# Design review: a heavy and light chain Fv against an archaeal homeodomain-type protein

The target is the homeodomain phBC6A51-type domain-containing protein from Archaea.

Target sequence: MEPKDEVNKVEEWIEENPLARVLLEKSGLDKGVLKTLLLYYWSEDVTFEGLAQRLDLKKPGAWKRWRKGLDTIIQSFYTIELAVYSGILDAETAKLLAEDLQDYVELTEEEGDLEAIRDRLEKRMVELKGQGF

Starting antibody Fv, numbered sequentially along each chain: VH: EVKLQQSGAELVKPGASVKLSCTASGFDLGRGSLHWVKQRPGQGLEWIGRIDLIFLITKYDPKFQGKATITVDMYSNIAYLRLTSLTSEDTAVYYCGRNLPRFKRFLWGAGTTVTVSS VL: DIELTQSPSSVPVTLGESVSISCRSSTSLLSSSGNNILYWFLQRPGQSPQLLIYYGTDRPSGVSDRFSGSGSGTDFTLRISRVEAGDFGVYYCLQDYSAPSTFGSGTKLEIK

Computed backbone of the complex, before any changes:
């Protein structure tokens, strides 16, 4: 796949996926960092030099953007583990989060009733937004 | 062009330590898992351990706990295997392998021969 | 630890024949995602391992269609059709379903 087509595919996924946009808004990632991660992880055999070319950056700049995005994901994971271990998140809340993660896994692997899974996740987010969260 | 390039042969004395390297070329070590495998002369393949390249979590076969240490320098694209307290049982060829599940690839290096001789 | 039992330990084969190699796991290798976390490799004399089959059944691009993997759960088979000179060596299965990951003891394919 040509590098331009890879960039277009990533941009299309972000712009045309309402679930992705809501998750991005609520996350610690910005659009540029998300784009960087998707270009890296969706492409077979991408180097940081190749990533830099796709982003119109130098290698150190592409590395830093990628590192920032990955660190945000890793820190978020450990923050949740700490919250569960400490009891800030109780067992029922932790179970709900695990069920949500399973729903996302099934979406990415195209398993189960994908339309129902997507609807369930989106409804949950709309309800939270409507309550002022 | 996509390959894992392993360091050259090592001749070492019992009780010493050695650090083997595995360099990614044509791709960077930022995804999947990186495995180390031992093969003694005339024997089968023996799994040492792996490092997950997202969380940098290592897992080892209990037989290698305390013997082997797996690390990665992500910017330089080099994975390492450190072996300590070498004995004749450590004389083997050591392979690195990268598993990339998203694309169903499992790539191996050519191996590094370690000879422990008094 | 998950034990992989390969059989036979060696098999003499005439060029052009077909052969099947078995790998049996002490526990199911079928993940919650529906993938069997088992791999088949060929190691030719003096060479590193080479991937033949991913997740029990999936043949990567660049691997001859003479190789096919089948099975699920605990029983897996690698079939080699129309054996060629380059197919001789030792075949290993590897599970990465649960650490420590383990190899089978290998099946040596020999010229008859």
């Amino acid at each position: 796949m040509e590098p331009k087509d890879e960039v277009n595919k990533v941009e299309e996924w972000i712009e045309e996926n309402p679930l992705a946009r809501v998750l991005l808004e609520k996350s610690g990632l910005d659009k540029g960092v998300l784009k960087t991660l998707l270009l890296y992880y969706w492409s077979e055999d991408v180097t940081f030099e190749g990533l830099a070319q796709r982003l119109d950056l130098k290698k150190p700049g592409a590395w830093k953007r990628w590192r920032k995005g990955l660190d945000t994901i890793i820190q978020s994971f450990y923050t949740i583990e700490l919250a569960v271990y400490s009891g800030i998140l109780d067992a029922e809340t932790a179970k709900l989060l695990a069920e949500d993660l399973q729903d996302y896994v099934e979406l990415t692997e195209e398993e189960g009733d994908l339309e129902a899974i997507r609807d369930r996740l989106e409804k949950r987010m709309v309800e939270l937004k409507g309550q002022g969260f | 062009e996509v390959k894992l390039q392993q360091s050259g042969a090592e001749l070492v004395k019992p009780g010493a330590s050695v650090k083997l390297s595995c360099t990614a070329s044509g791709f960077d070590l930022g995804r999947g898992s990186l495995h180390w495998v031992k093969q003694r002369p005339g024997q089968g393949l023996e799994w040492i351990g792996r490092i997950d390249l997202i969380f940098l979590i290592t897992k080892y076969d209990p037989k290698f706990q305390g013997k082997a240490t797996i690390t990665v320098d992500m910017y330089s694209n080099i994975a390492y295997l450190r072996l300590t307290s070498l004995t004749s049982e450590d004389t083997a060829v050591y392979y690195c392998g990268r598993n990339l599940p998203r694309f169903k690839r499992f790539l191996w290096g050519a191996g590094t021969t370690v000879t422990v001789s008094s | 630890d998950i034990e992989l039992t390969q059989s036979p330990s060696s098999v003499p084969v005439t060029l052009g024949e077909s052969v099947s190699i078995s790998c049996r796991s002490s526990t199911s290798l079928l993940s919650s995602s529906g993938n069997n976390i088992l791999y088949w490799f060929l190691q030719r004399p003096g060479q590193s391992p080479q991937l033949l089959i991913y997740y029990g059944t999936d043949r990567p691009s660049g691997v001859s269609d003479r190789f096919s993997g089948s099975g699920s759960g605990t029983d897996f088979t690698l079939r080699i059709s129309r054996v060629e000179a380059g197919d001789f060596g030792v075949y290993y299965c590897l599970q990465d379903y649960s650490a420590p990951s383990t190899f089978g003891s290998g099946t040596k394919l020999e010229i008859k």

The structures here are modelled, and every effect on binding is a computed judgment of how well the modelled interface holds together, not a measurement.

## 1. Heavy L29→S and heavy R31→Y

The first candidate changes two neighbors in CDR-H1 of the starting design, which serves as the parent. Heavy L29 only grazes target Y40. Heavy R31 does more: its side chain hydrogen-bonds to the backbone of target Y40 and S43 and lies against Y40 and Y41.

The pair is disfavored by the calculation, so the parent stays. S29 gains a backbone hydrogen bond to Y40, but Y31 keeps only the contact with Y41, and neighboring heavy G30 loses its backbone hydrogen bond to Y41. A likely reason is that tyrosine cannot replace arginine's charged, multiply bonding end group, though the two mutations are not separated.

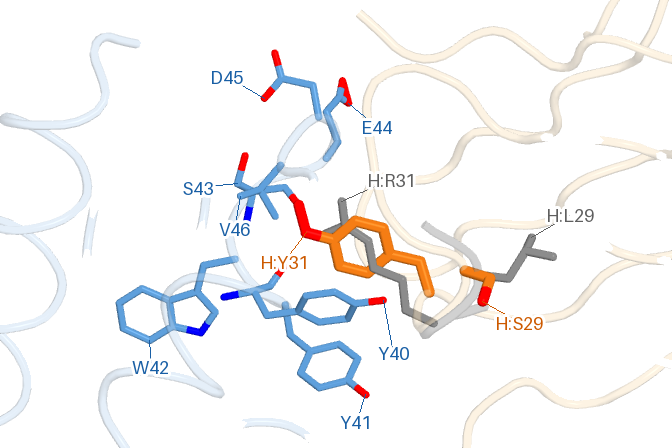
Heavy L29→S and R31→Y near target Y40, Y41 and S43, with the old side chains gray, the new ones orange and the target blue. Throughout, dashed lines are the polar contacts of just the one model drawn; the discussion ignores those that don't recur across predictions.

## 2. Heavy R102→L and heavy F103→W

This candidate moves to CDR-H3. In the parent, the side chain of heavy R102 hydrogen-bonds to the backbone of target Y41 and rests on W42, while heavy F103 sits against S43 and E44.

Predicted affinity is essentially unchanged, and the parent is kept without either mutation. L102 loses the hydrogen bond and nearly all contact. W103 keeps the old neighbors and adds W42, and heavy R105 now also touches E44. The larger aromatic surface may offset what the arginine gave up, but the pair cannot show that directly.

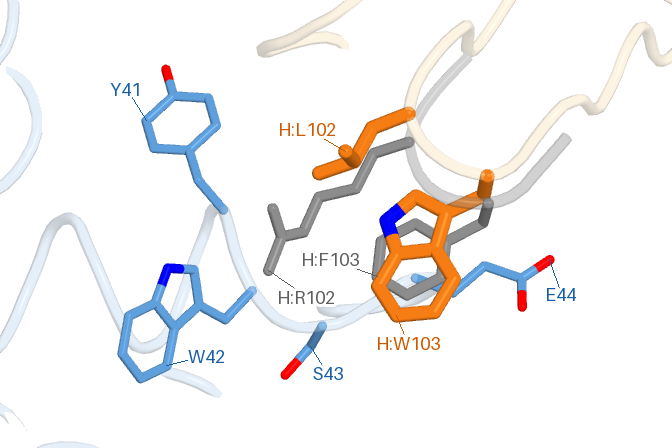
Heavy R102→L and F103→W beside target Y41, W42, S43 and E44.

## 3. Heavy F103→L and heavy R105→Y

Heavy F103 again starts against target S43 and E44. Heavy R105 forms a salt bridge with E44, pairing a positive side chain with a negative one.

The candidate is a poorer predicted binder than the parent, which remains in place. L103 touches only E44, and Y105 has no steady contact with the target. Contacts from heavy V2, D28 and I54 also thin out, although R31 gains a hydrogen bond to the backbone of V46. Loss of the charge pair is a plausible cause, with the smaller, non-aromatic residue at 103 perhaps adding to it.

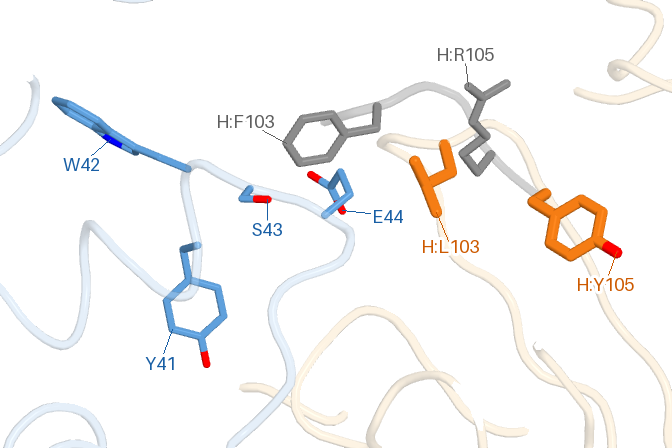
Heavy F103→L and R105→Y near target S43 and E44.

## 4. Heavy D28→S and heavy I57→Y

Heavy D28, in CDR-H1, makes a backbone hydrogen bond to target Y40, and its side chain bonds to the backbone of F48. It also touches T47 and F48, but its negative charge lies close to that of E49. Heavy I57, in CDR-H2, just reaches Y78.

This candidate is computed to be favorable, and both mutations carry forward into a new parent. S28 hydrogen-bonds to Y40 and to the backbone of V46, while Y57 hydrogen-bonds to Y78. Removing a like charge and adding a polar group near Y78 could both help; their shares are unknown.

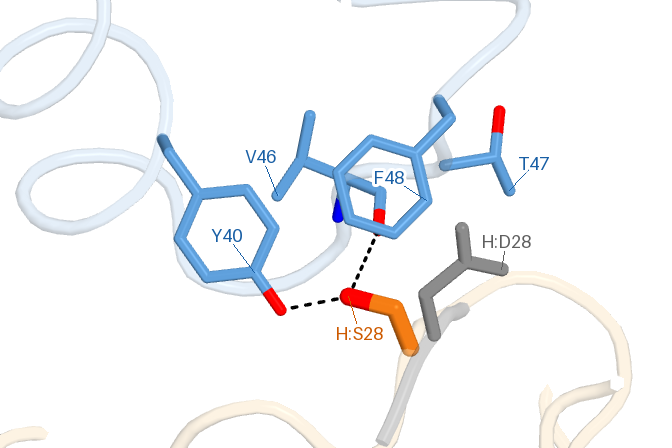
Heavy D28→S near target Y40, V46, T47 and F48.

## 5. Heavy R31→Y and heavy R102→L

In the new parent, the side chain of heavy R31 hydrogen-bonds to the backbone of target Y40, Y41, S43 and E44, and also rests on Y41. Heavy R102 hydrogen-bonds to the backbone of Y41.

Together the replacements are predicted to diminish binding, and the parent stands. Y31 retains its contact with Y41 but none of those hydrogen bonds, and L102 hardly meets the target. S28 loses its bond to Y40, and G30 its backbone bond to Y41. The simplest inference is that too much polar contact disappears at once.

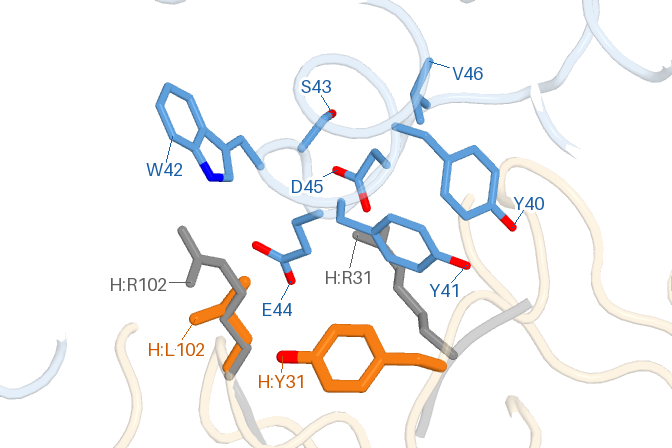
Heavy R31→Y and R102→L around target Y40, Y41, S43 and E44.

## 6. Heavy R31→Q and light N35→K

Heavy R31 has the same hydrogen bonds to the target backbone as in the previous comparison. Light N35, in CDR-L1, has no steady contact with the target.

The calculation favors this candidate, and Q31 and K35 both join the parent. Q31 keeps only its contact with Y41, so the hydrogen bonds of R31 are evidently not indispensable. Light K35 forms a salt bridge with target E111, and heavy L100 now rests on E44. The new pairing of opposite charges is the likeliest benefit, though Q31 may contribute too.

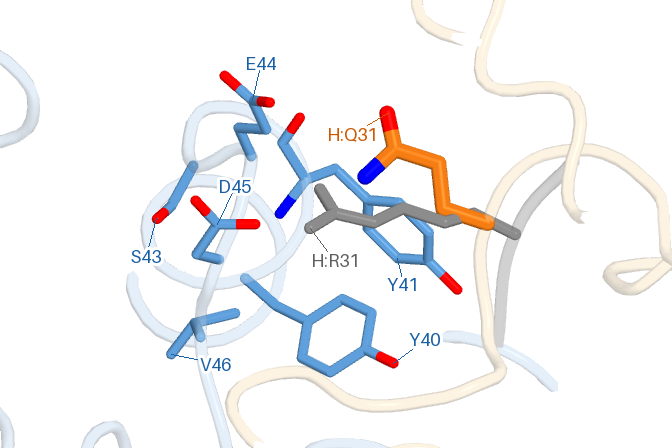
Heavy R31→Q near target Y40, Y41, S43 and E44.

## 7. Heavy Q31→Y and light S32→V

Heavy Q31 lies against target Y41. Light S32 has no steady contact with the target.

Predicted affinity decreases, and neither mutation is adopted. Y31 still meets Y41, and V32 remains without a steady contact. The visible loss is the backbone hydrogen bond from heavy G30 to Y41, which also vanished in both earlier candidates with Y31. The bulkier aromatic ring may disturb its neighbor, but an effect of V32 cannot be excluded.

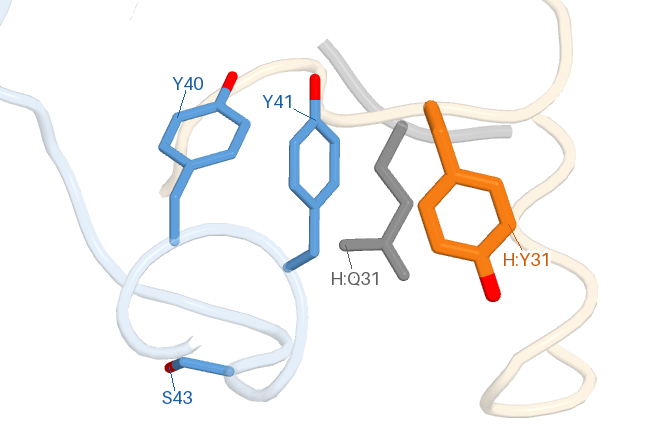
Heavy Q31→Y near target Y40, Y41 and S43.

## 8. Heavy L29→Y and heavy G30→D

Heavy L29 grazes target Y40. Heavy G30, which has no side chain, makes backbone hydrogen bonds to both Y40 and Y41.

The candidate is strongly disfavored, and the parent is retained. Y29 has no steady contact. D30 touches Y40 and Y41 but keeps only the backbone bond to Y41. Q31 gains a hydrogen bond to the backbone of Y41, while S28 loses its backbone bond to V46 and its contact with F48. Probably there is little room for added bulk in this tightly engaged stretch, and the pair does not reveal which mutation costs more.

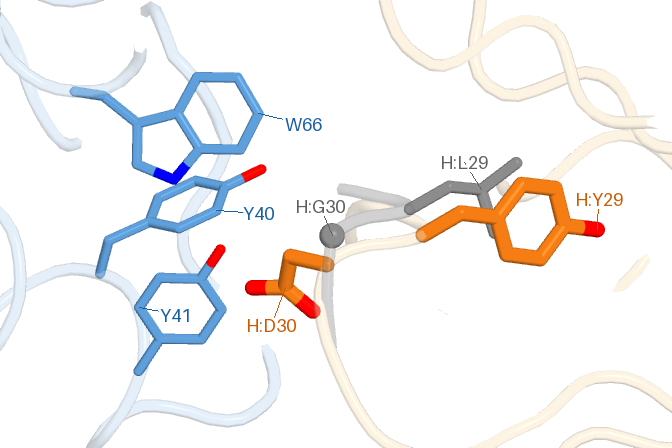
Heavy L29→Y and G30→D near target Y40, Y41 and W66.

## 9. Heavy S28→D and heavy Q31→F

Heavy S28 touches target Y40 and F48 and hydrogen-bonds to V46 through both its backbone and its side chain. Heavy Q31 rests on Y41.

This is a poorer predicted binder, so S28 and Q31 stay. D28 returns to T47 and F48, with a hydrogen bond to the backbone of F48, but loses both bonds to V46. F31 still meets Y41, yet G30 again loses its backbone bond to that residue, and L100 no longer touches E44. A negative charge beside an acidic part of the target is a plausible handicap, confounded here by F31.

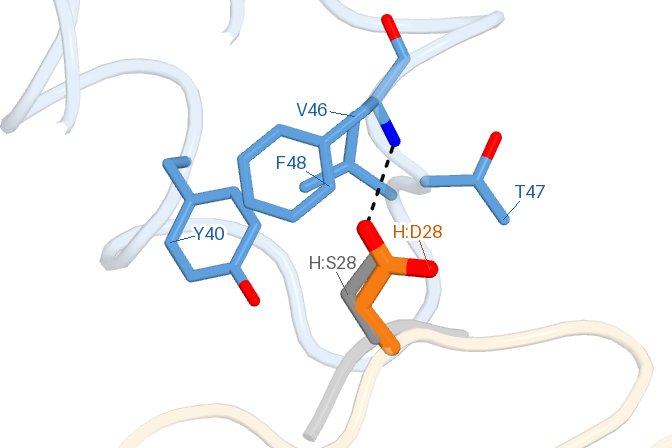
Heavy S28→D near target Y40, V46, T47 and F48.

## 10. Heavy I54→L and heavy F103→L

Heavy I54, in CDR-H2, sits against target Y41 and L70. In this parent, heavy F103 spans W42, S43 and E44.

The two leucines are computed to be unfavorable, and the parent is unchanged. L54 keeps L70 but gives up Y41; L103 keeps only E44. R102 gains a hydrogen bond to the backbone of S43 and R105 a salt bridge with D45, so new polar contacts do not rescue the prediction. Lost hydrophobic and aromatic contact is the likely reason.

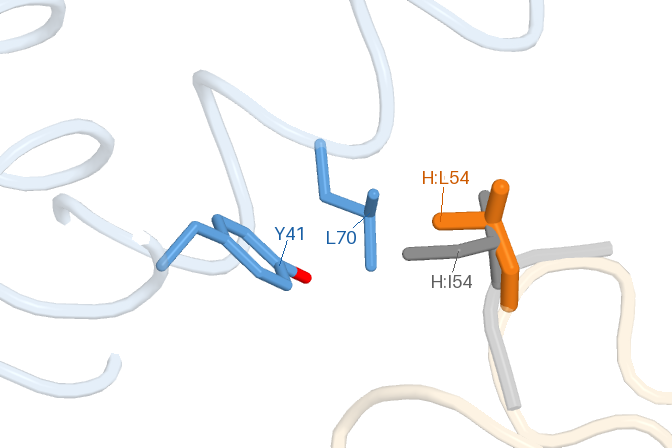
Heavy I54→L near target Y41 and L70.

## 11. Heavy G30→Y and heavy F103→G

Heavy G30 provides backbone hydrogen bonds to target Y40 and Y41, and heavy F103 covers W42, S43 and E44.

The calculation disfavors this candidate by a wide margin, and neither mutation is kept. Y30 lies against Y40 and Y41 without the backbone bonds, and G103 has no steady contact. L29 gains a backbone bond to Y40, while R102 loses its bond to the backbone of Y41. Bulk is added where the parent has none and an aromatic ring is removed where it was in use; either could be costly.

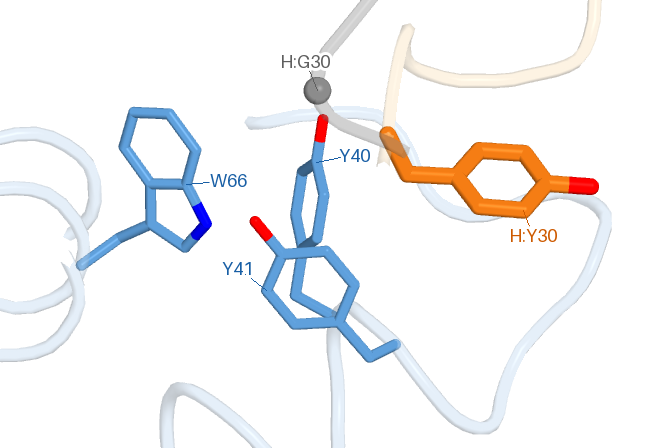
Heavy G30→Y near target Y40, Y41 and W66.

## 12. Heavy F27→L and heavy F55→I

Heavy F27, in CDR-H1, rests on target D45. Heavy F55, in CDR-H2, sits against I74 and F77.

The candidate is predicted to bind less well, so both phenylalanines remain. L27 makes only glancing contact with the loop from E44 to T47, and I55 just reaches I74. V2 loses D45 and I54 loses L70. Both replacements remove an aromatic ring, which probably leaves less surface against the target.

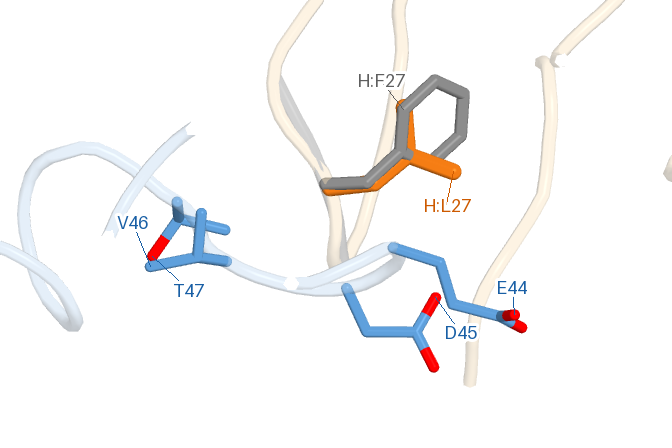
Heavy F27→L near target E44, D45, V46 and T47.

## 13. Heavy L34→I and light S33→I

Heavy L34, in CDR-H1, has no steady contact with the target. Light S33, in CDR-L1, lies only at the edge of E109 and E111.

The result is a better predicted binder, and both mutations enter the parent. Heavy I34 still makes no steady contact, but light I33 rests on V105, a match of two hydrophobic side chains that may explain the gain. Contacts around S28 also rearrange: it gains a backbone bond to Y40 and a side-chain bond to the backbone of F48, while its side-chain bond to V46 is lost.

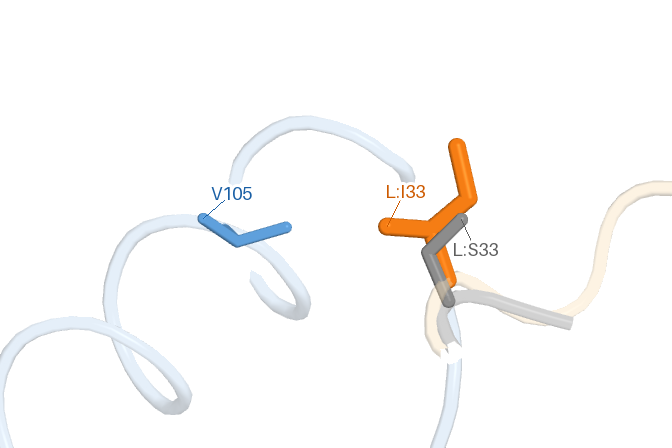
Light S33→I near target V105.

## 14. Heavy F27→Y and heavy L29→D

Heavy F27 rests on target D45, and heavy L29 brushes Y40, F48 and W66.

The pair is predicted to diminish binding severely, and the parent survives. Y27 has only slight contact from E44 to T47, and D29 only with Y40. Y75 regains contact with K59, but S28 loses its backbone bond to Y40 and its contacts with T47 and the backbone of F48. Placing a charge where a hydrophobic side chain sits near aromatic residues is a likely problem, though Y27 may share the blame.

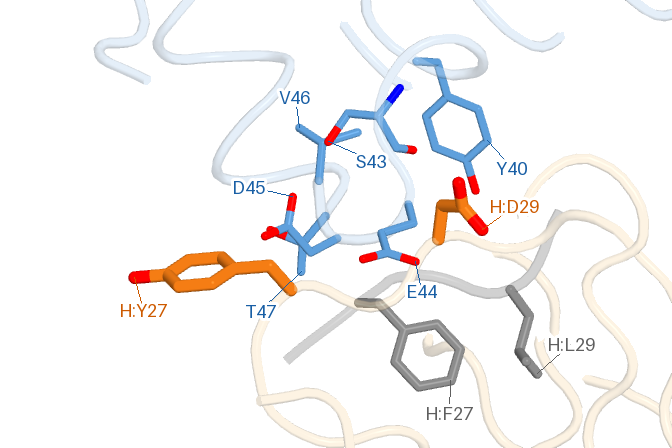
Heavy F27→Y and L29→D near target Y40, E44, D45, V46 and T47.

## The final design

The best design is the parent from candidate 13. It carries heavy D28→S, R31→Q, L34→I and I57→Y, with light S33→I and N35→K, and is a far better predicted binder than the starting design.

Final sequence: VH: EVKLQQSGAELVKPGASVKLSCTASGFSLGQGSIHWVKQRPGQGLEWIGRIDLIFLYTKYDPKFQGKATITVDMYSNIAYLRLTSLTSEDTAVYYCGRNLPRFKRFLWGAGTTVTVSS VL: DIELTQSPSSVPVTLGESVSISCRSSTSLLSSIGKNILYWFLQRPGQSPQLLIYYGTDRPSGVSDRFSGSGSGTDFTLRISRVEAGDFGVYYCLQDYSAPSTFGSGTKLEIK

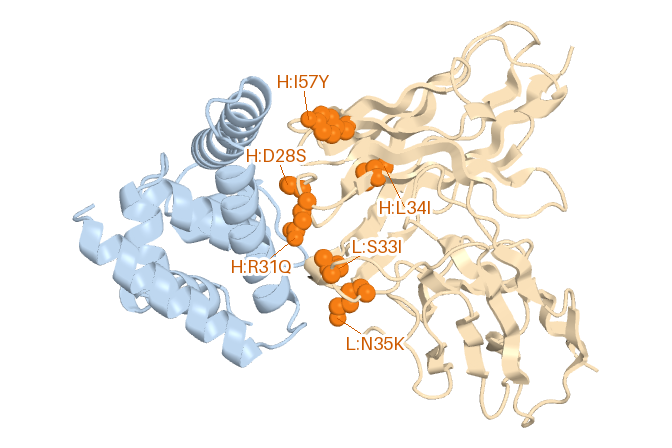
The whole final complex, with the target pale blue, the binder pale orange and the side chains that differ from the start shown as orange spheres.

## What this target wants from a binder

The predictions favor a compact CDR-H1 against target Y40 to F48. Keep glycine at heavy 30, where both larger replacements fall in strongly disfavored pairs, and leucine at 29, where serine, tyrosine and aspartate all appear in losing pairs. Serine at 28 looks preferable to aspartate, and glutamine at 31 to tyrosine or phenylalanine, although each comparison includes a second mutation.

Hydrophobic and aromatic side chains suit heavy 27, 54, 55 and 103. Phenylalanine is the safest choice at 27 and 55, and isoleucine at 54. At 103, leucine and glycine accompany losses, while tryptophan remains open.

The target's acidic residues invite positive charge: in the final model, heavy R98 pairs with D45, heavy R105 with E44 and light K35 with E111. Heavy Y57 offers a hydrogen bond to Y78, and light I33 a hydrophobic contact with V105. The role of heavy R102 is less certain, since its loss accompanies one neutral and one unfavorable result.

Avoid adding acids to CDR-H1, bulk at heavy 30 or aromatic rings at heavy 31. Because every candidate combines two mutations, single changes at these positions would be the most informative next comparisons.